Biochemist: The target is a YdhG-like domain-containing protein from the Terrabacteria group, with this sequence: MFRYNADATAYIESRVSPQREICQALRELILGNFQHMVEEYKWRYPAYYYQRRRICLIGGFKHHANIELFYGAHLKDSKGQIAGLGKHTRHIKFTSLKEIDAPYLVDLVQQSITLSQTNPRR

The starting nanobody, numbered sequentially along its chain, is: QVQLVESGGGLVQAGGSLRLSCTASGRTSGIFLMAWFRQAPGKEREFLATVFFLSGKTYYMDSVKGRFTISRDKGKNTVYLQMDSLKPEDTAVYYCTANLVTSTKGIYWGQGTQVTVSS

Here is the predicted structure of the unmutated complex.
């Protein structure tokens, strides 16, 4: 079942193009492929929880959009697109809808869910 | 494999209208959005409009909002771009795209259709 959070919707709709459309695409991939994923609005961003565990968040900025992966440092990254220096949280940047690789992103989110079940403190 | 075919381009006077269509064929079950881009001579491709298949939401670049309308034919993998109040600045090759959940390619592009708006 597909469920939008109202504050997350207001956030996404207030972004400029193409970040708005990128964020909408990321949101639809996350909610459309993981039926028990819950969309919240946390830390001023759309945030995604699976069984009360935080998985990722998305954001739209002046020149790009991000998916922030709370388990990002610990994922098997088949395409090497995860970036950042965080001990745990890492990100992927997007500047266009054409950069969205859906199977790759869905795999990273699935791995994050699996890790959240074996490392509950995160 | 997905193939995208655009049609409806042509020559039109400023102030006129055109309707572009784009039909996806092949393994289309994984399409979750379709979009229109354009490329004017000497410029980079620019995003124009998109429709998301699950939610039905549409979005537009500010430069075309109110003049262009993207729509989707229910039950088909066809999208349209209705272009009204055309200006010479809209002259470009128009490309249809599709993003698929199942594709490692990320995005598929059509071959493009020329729109020429004369003053």

Structural biologist: Every structure and outcome here comes from computation, not from measurement.

Biochemist: The first mutant combines F52G, V101A and K105V. The binder's F52, in CDR2, rests on target Q24, A25 and E28. In CDR3, V101 grazes target L29, N33, A102 and P103, while K105 has no stable partner. Would these substitutions strengthen the predicted grip?

Structural biologist: No, they weaken it greatly, and no reliable pose emerges. Losing the ring that covers a target helix is a plausible cause, but three simultaneous changes prevent assigning blame. The starting design remains the template, our best so far.

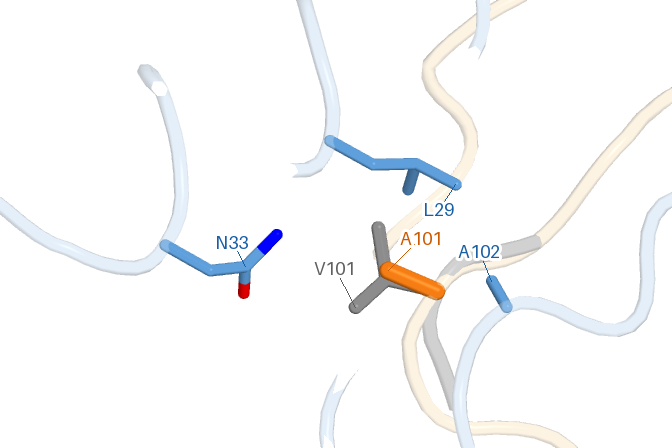
V101A overlaid on the template's pose near target L29, N33 and A102, with the old side chain gray, the new one orange and target residues blue. The close-ups each come from a single predicted structure, whose polar contacts are dashed; a bond that most other predictions lack is treated as absent in the text.

Biochemist: The binder's Y59, in CDR2, lies against target E13, R20, E21 and Q24, hydrogen bonding to E13 and Q24. What happens to binding in the Y59M mutant?

Structural biologist: It is predicted to rise sharply, so this becomes the template. Methionine gives up the hydrogen bonds but still covers R20, E21 and Q24. The binder's K57 now reaches Q24, and its D62 forms a salt bridge with R20. A flexible side chain may let these neighbors settle closer.

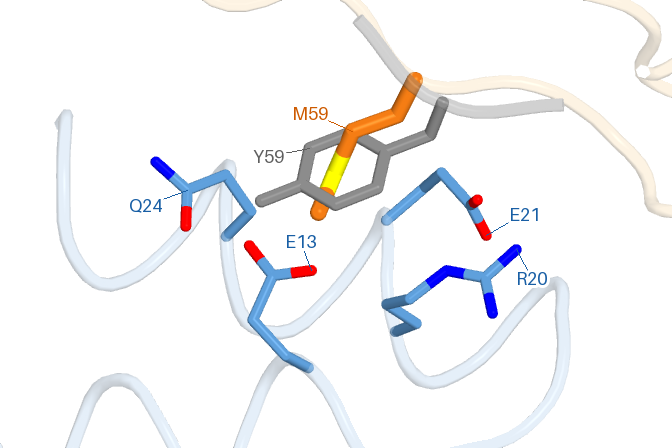
Y59M with target E13, R20, E21 and Q24.

Biochemist: The binder's S55, also in CDR2, hydrogen bonds to target E28. Evaluate the effect of S55I on affinity.

Structural biologist: Predicted affinity decreases, so serine stays. Isoleucine leans on target F2 and Y4 but has no hydroxyl for E28. On this template, the nonpolar contact apparently doesn't repay the lost bond.

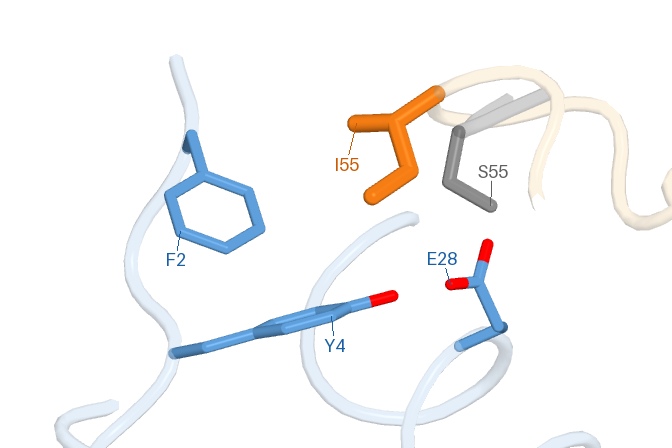
S55I with target F2, Y4 and E28.

Biochemist: Does F52H, at the binder ring covering target Q24, A25 and E28, do anything to binding?

Structural biologist: Yes, it weakens predicted binding severely, leaving no dependable pose. Histidine is aromatic too, but smaller and more polar. It probably makes a poor cover for A25 and the carbon stretches of the neighboring side chains.

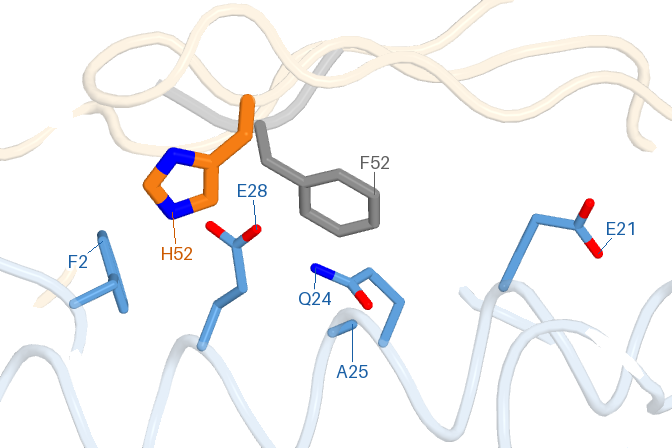
F52H overlaid on the template's pose near target E21, Q24, A25 and E28.

Biochemist: The binder's I107, in CDR3, sits against target K98. Would you expect I107D to help engagement?

Structural biologist: No, it should hinder it badly. Aspartate hardly reaches K98, and the binder's F32 shifts from target A102 to E28. An acid beside a lysine sounds attractive, but isoleucine probably uses the lysine's hydrocarbon stem, which a short, charged group covers poorly.

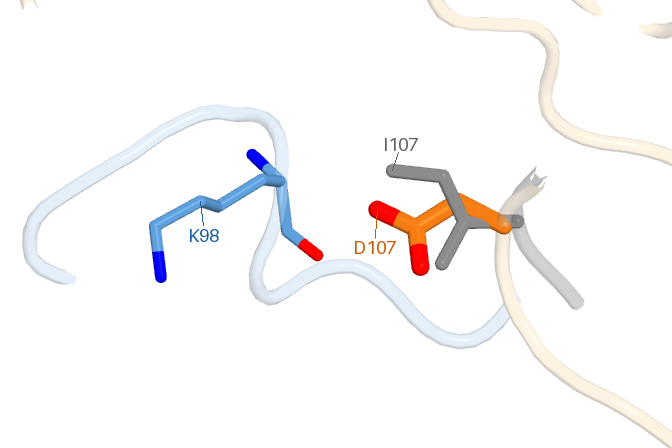
I107D with target K98.

Biochemist: The binder's M59 lies along target R20, E21 and Q24. Explain briefly how M59N changes binding.

Structural biologist: It erodes predicted binding heavily, and the complex has no trustworthy pose. Asparagine is likely too short and polar to span the surface that methionine or tyrosine covers. The template keeps M59.

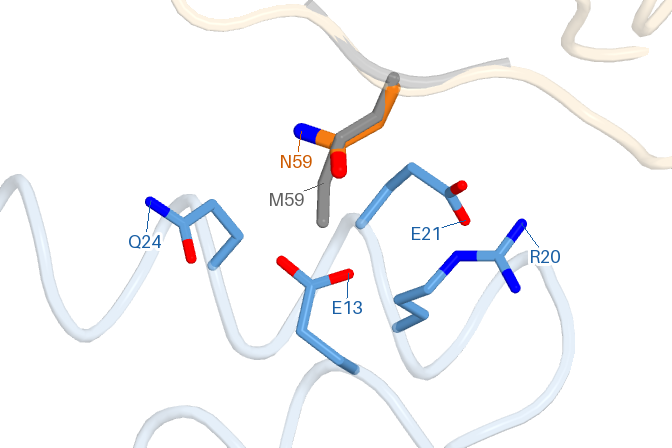
M59N overlaid on the template's pose near target E13, R20, E21 and Q24.

Biochemist: The binder's K105 now just brushes target D101. Would K105R strengthen the grip?

Structural biologist: No, predicted binding stays roughly where it was, and lysine is retained. Arginine also only brushes D101. Exchanging one positive side chain for another at the rim seems to matter little.

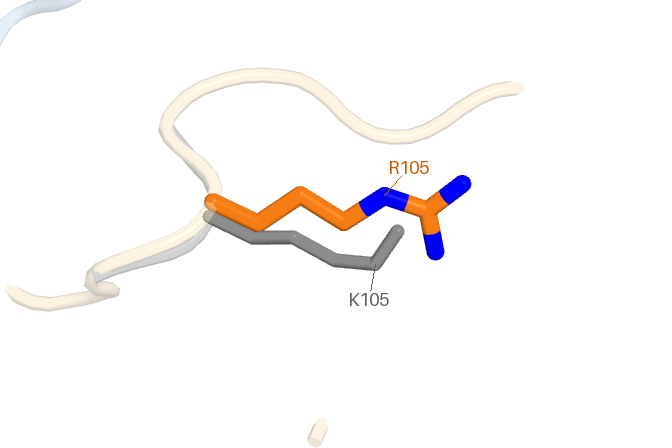
K105R, with no target residue near enough to be drawn.

Biochemist: What happens to binding with F52R, replacing the binder's ring over target Q24, A25 and E28?

Structural biologist: It likely drops steeply, with no convincing pose. Arginine could in principle pair with E28, but alongside the histidine result, this suggests the site favors a broad nonpolar face over a complementary charge.

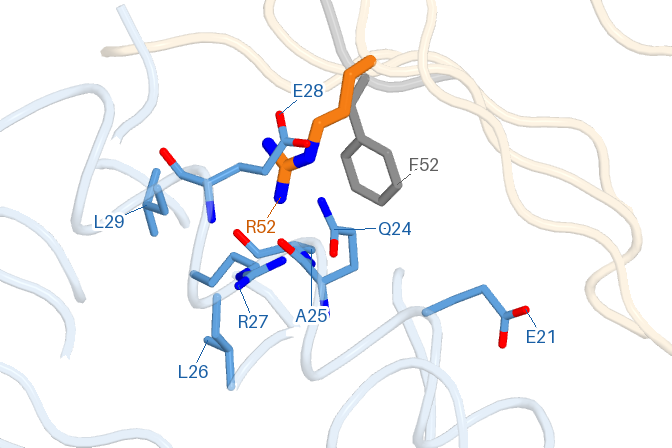
F52R overlaid on the template's pose near target E21, Q24, A25 and E28.

Biochemist: The binder's K57, in CDR2, forms a salt bridge with target E13 and touches Q24. Evaluate the effect of K57H on affinity.

Structural biologist: Computed affinity decreases, so lysine stays. Histidine keeps the Q24 contact but loses the salt bridge, and the binder's T50 leaves target L97. Being shorter and mostly uncharged, histidine is probably a poor partner for E13.

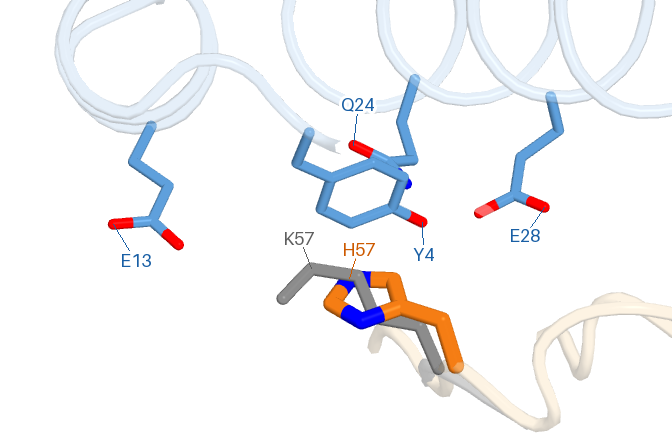
K57H with target Y4, E13, Q24 and E28.

Biochemist: The binder's F32, in CDR1, nestles against target A25, L29 and A102. Does F32L do anything to binding?

Structural biologist: Not really, it is predicted to be neutral, and the template is unchanged. Leucine contacts E28 and L29. Elsewhere, binder F52 reaches target E21, V101 meets target N33, and N99 hydrogen bonds to the backbone of target L97. Those adjustments may compensate for the smaller hydrophobic side chain.

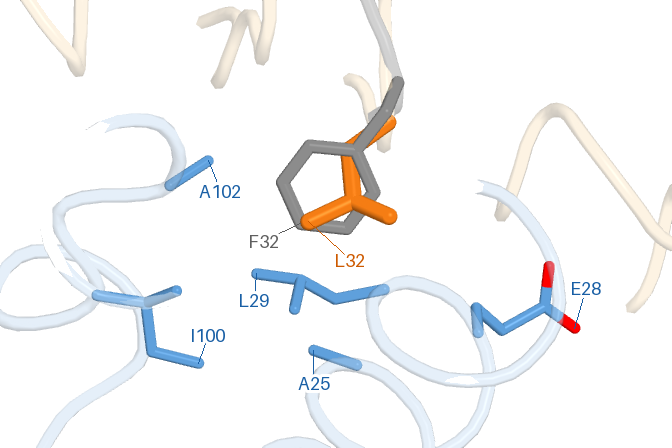
F32L with target A25, E28, L29 and A102.

Biochemist: Next come G56N, M59Y and S103G together. The binder's G56 has no lasting target contact, M59 covers target R20, E21 and Q24, and S103 skims target P103. Would you expect these to help engagement?

Structural biologist: Yes, they should help, and this becomes the template. Tyrosine recovers its hydrogen bonds to E13 and Q24, and binder V101 packs against target N33. The binder's K57 loses Q24, and its D62 loses R20. N56 still has no partner and G103 only skims P103, so the contacts don't explain the gain. Since methionine beat tyrosine earlier, altered loop shape may matter, but no substitution can be credited alone.

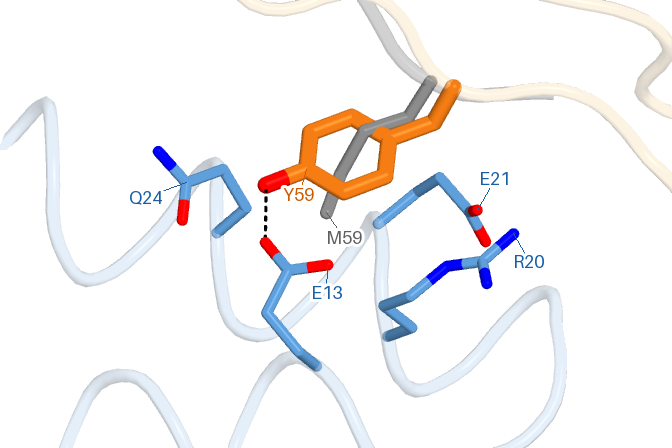
M59Y with target E13, R20, E21 and Q24.

Biochemist: On this template, the binder's S55 still hydrogen bonds to target E28. Explain briefly how S55I changes binding here.

Structural biologist: It boosts predicted binding and is carried forward. Isoleucine rests on target Y4. Binder Y60 gains a backbone hydrogen bond to target S17, M61 meets target P18, and F32 moves from A102 to E28. Meanwhile, binder Y59 loses Q24, and N99 loses a hydrogen bond to target I100's backbone. The same substitution hurt before, so its value appears to depend on its surroundings, perhaps the adjacent N56 or nearby Y59.

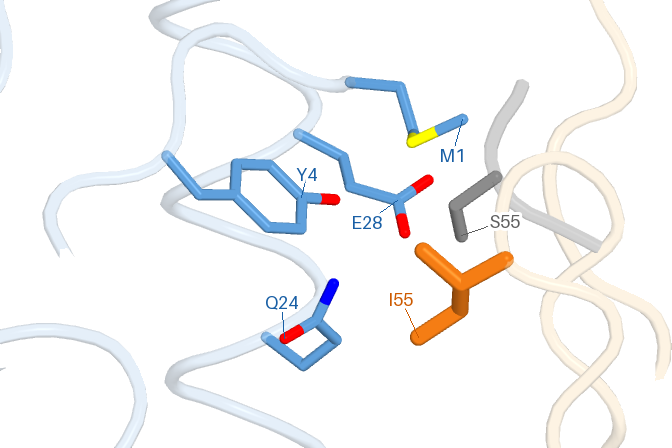
S55I with target M1, Y4, Q24 and E28.

Biochemist: Now F52R, Y59D and I107Y. The binder's F52 covers target E21, Q24, A25 and E28. Its Y59 hydrogen bonds to E13 and lies on E13, R20 and E21, while I107 contacts K98. Would this combination strengthen the grip?

Structural biologist: No, the predicted grip is far weaker, with no credible pose. F52R was already damaging alone, and aspartate at 59 would bring negative charge near two target glutamates. The effect of I107Y can't be separated out.

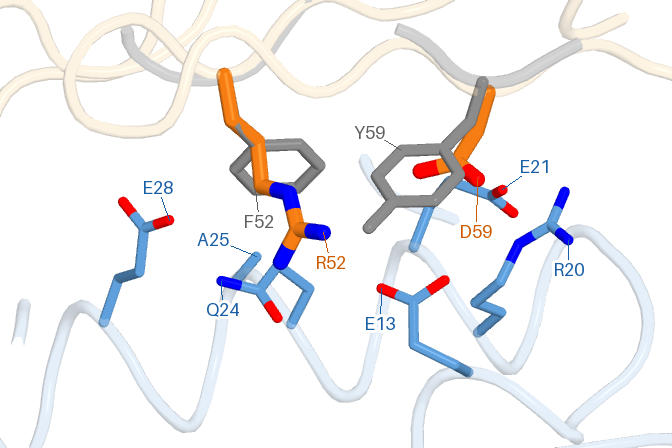
F52R and Y59D overlaid on the template's pose near target E13, R20, E21, Q24, A25 and E28.

Biochemist: The binder's I55 touches target Y4, its N99 grazes target L97 and I100, and its I107 rests on K98. What happens to binding with I55S, N99Q and I107E?

Structural biologist: It likely falls a long way, so none is kept. Serine hydrogen bonds to Y4 and E28, and glutamine to the L97 backbone, but glutamate scarcely touches K98. Binder Y60 also loses its bond to S17. I107E echoes the aspartate result, though I55S undoes a gain too, so the cause is unresolved. Extra hydrogen bonds don't guarantee a better prediction.

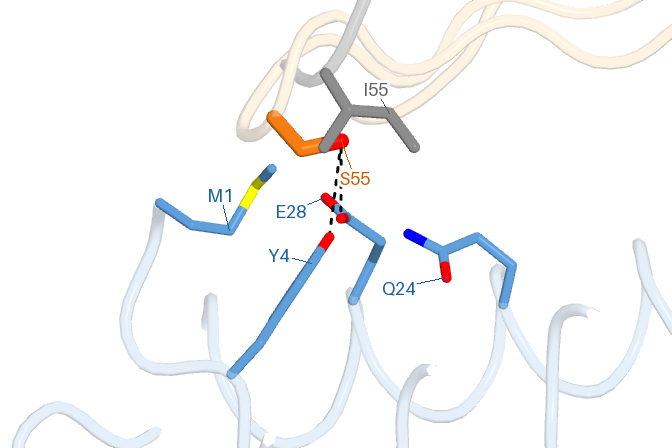
I55S with target M1, Y4, Q24 and E28.

Biochemist: Evaluate the effect of Y59N on affinity, where the binder's tyrosine spans target E13, R20 and E21 and hydrogen bonds to E13.

Structural biologist: Predicted affinity decreases greatly. Asparagine touches and hydrogen bonds to E21 but reaches neither E13 nor R20, and binder F32 loses E28. One short polar contact apparently can't replace the ring's coverage.

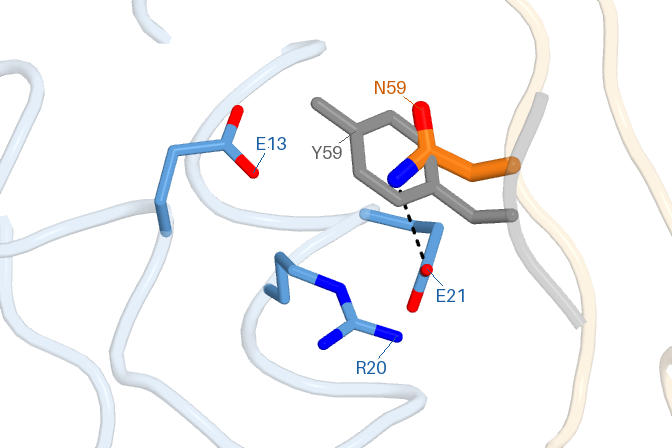
Y59N with target E13, R20 and E21.

Biochemist: The binder's L33, in CDR1, only lightly touches target A25 and L97. Does L33V do anything to binding?

Structural biologist: Yes, it weakens predicted binding markedly, so leucine stays. Valine makes no consistent target contact. Binder T50 loses target L97, Y60 loses its bond to S17, and V101 loses L29. Leucine may brace the surrounding loops, giving it more importance than its own contacts suggest.

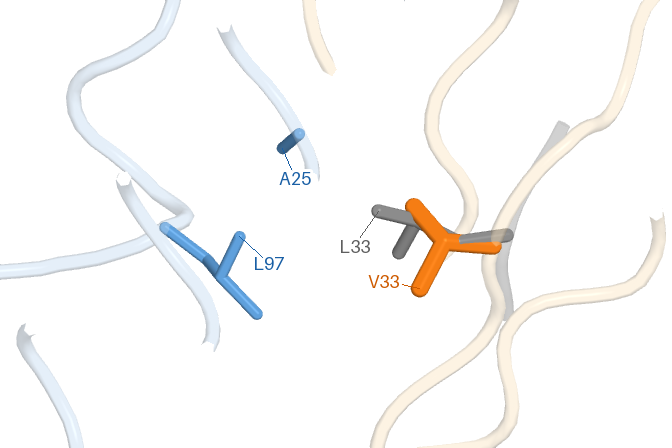
L33V with target A25 and L97.

Biochemist: Would you expect Y59I to help engagement, replacing the binder's ring against target E13, R20 and E21?

Structural biologist: No, it should hinder it severely, and no clear pose is found. Hydrophobicity alone seems insufficient. Isoleucine branches next to the backbone and probably lacks the reach of methionine or tyrosine.

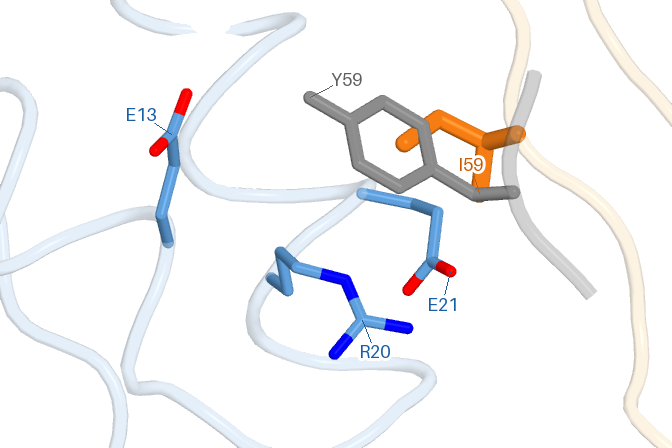
Y59I with target E13, R20 and E21.

Biochemist: Explain briefly how I107M changes binding, given the binder isoleucine's contact with target K98.

Structural biologist: It erodes predicted binding, though less drastically than aspartate did on an earlier template. Methionine still packs against K98. Binder L54 gains target E28, Y59 regains Q24, and F32 returns from E28 to A102, but Y60 and M61 lose S17 and P18. The stiffer isoleucine may hold the overall pose better, so it stays.

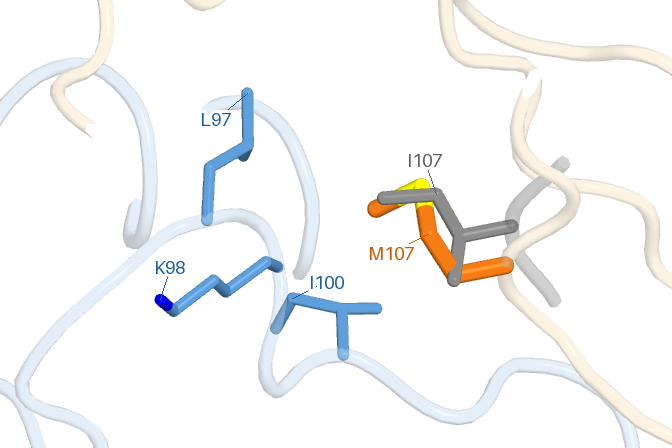
I107M with target L97, K98 and I100.

Biochemist: Which design comes out best overall?

Structural biologist: The one carrying S55I, G56N and S103G, with tyrosine restored at 59. It is predicted to bind far better than the start, with a confidently modelled interface. Its sequence is: QVQLVESGGGLVQAGGSLRLSCTASGRTSGIFLMAWFRQAPGKEREFLATVFFLINKTYYMDSVKGRFTISRDKGKNTVYLQMDSLKPEDTAVYYCTANLVTGTKGIYWGQGTQVTVSS

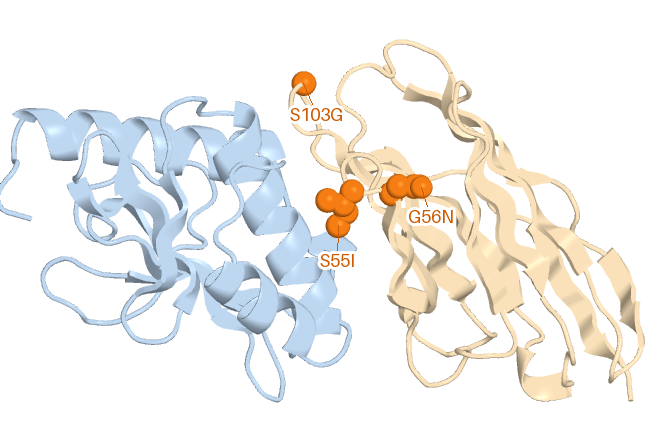
The final complex, with the target pale blue, the binder pale orange and side chains that differ from the start as orange spheres.

Biochemist: What does this target want from a binder?

Structural biologist: The predictions favor nonpolar coverage of the helical face from target R20 to L29, even though much of it is charged. Binder position 52 favors phenylalanine over E21, Q24, A25 and E28. Position 59 favors reach, from tyrosine or methionine depending on context, and position 32 accepts phenylalanine or leucine beside L29.

Target L97 and K98 form a second patch. Binder F47 and T50 meet L97, while F37, W109 and I107 gather around K98, with isoleucine the best residue tried at 107. The models also favor lysine at 57 for its salt bridge to target E13, and leucine at 33, probably as support. Isoleucine at 55, against target Y4, helps only on the template carrying N56, Y59 and G103.

The predictions argue against histidine or arginine at 52, asparagine or isoleucine at 59, valine at 33, histidine at 57 and aspartate at 107. Where a hydrophobic side chain already covers a charged target residue, they favor keeping that cover over introducing the opposite charge.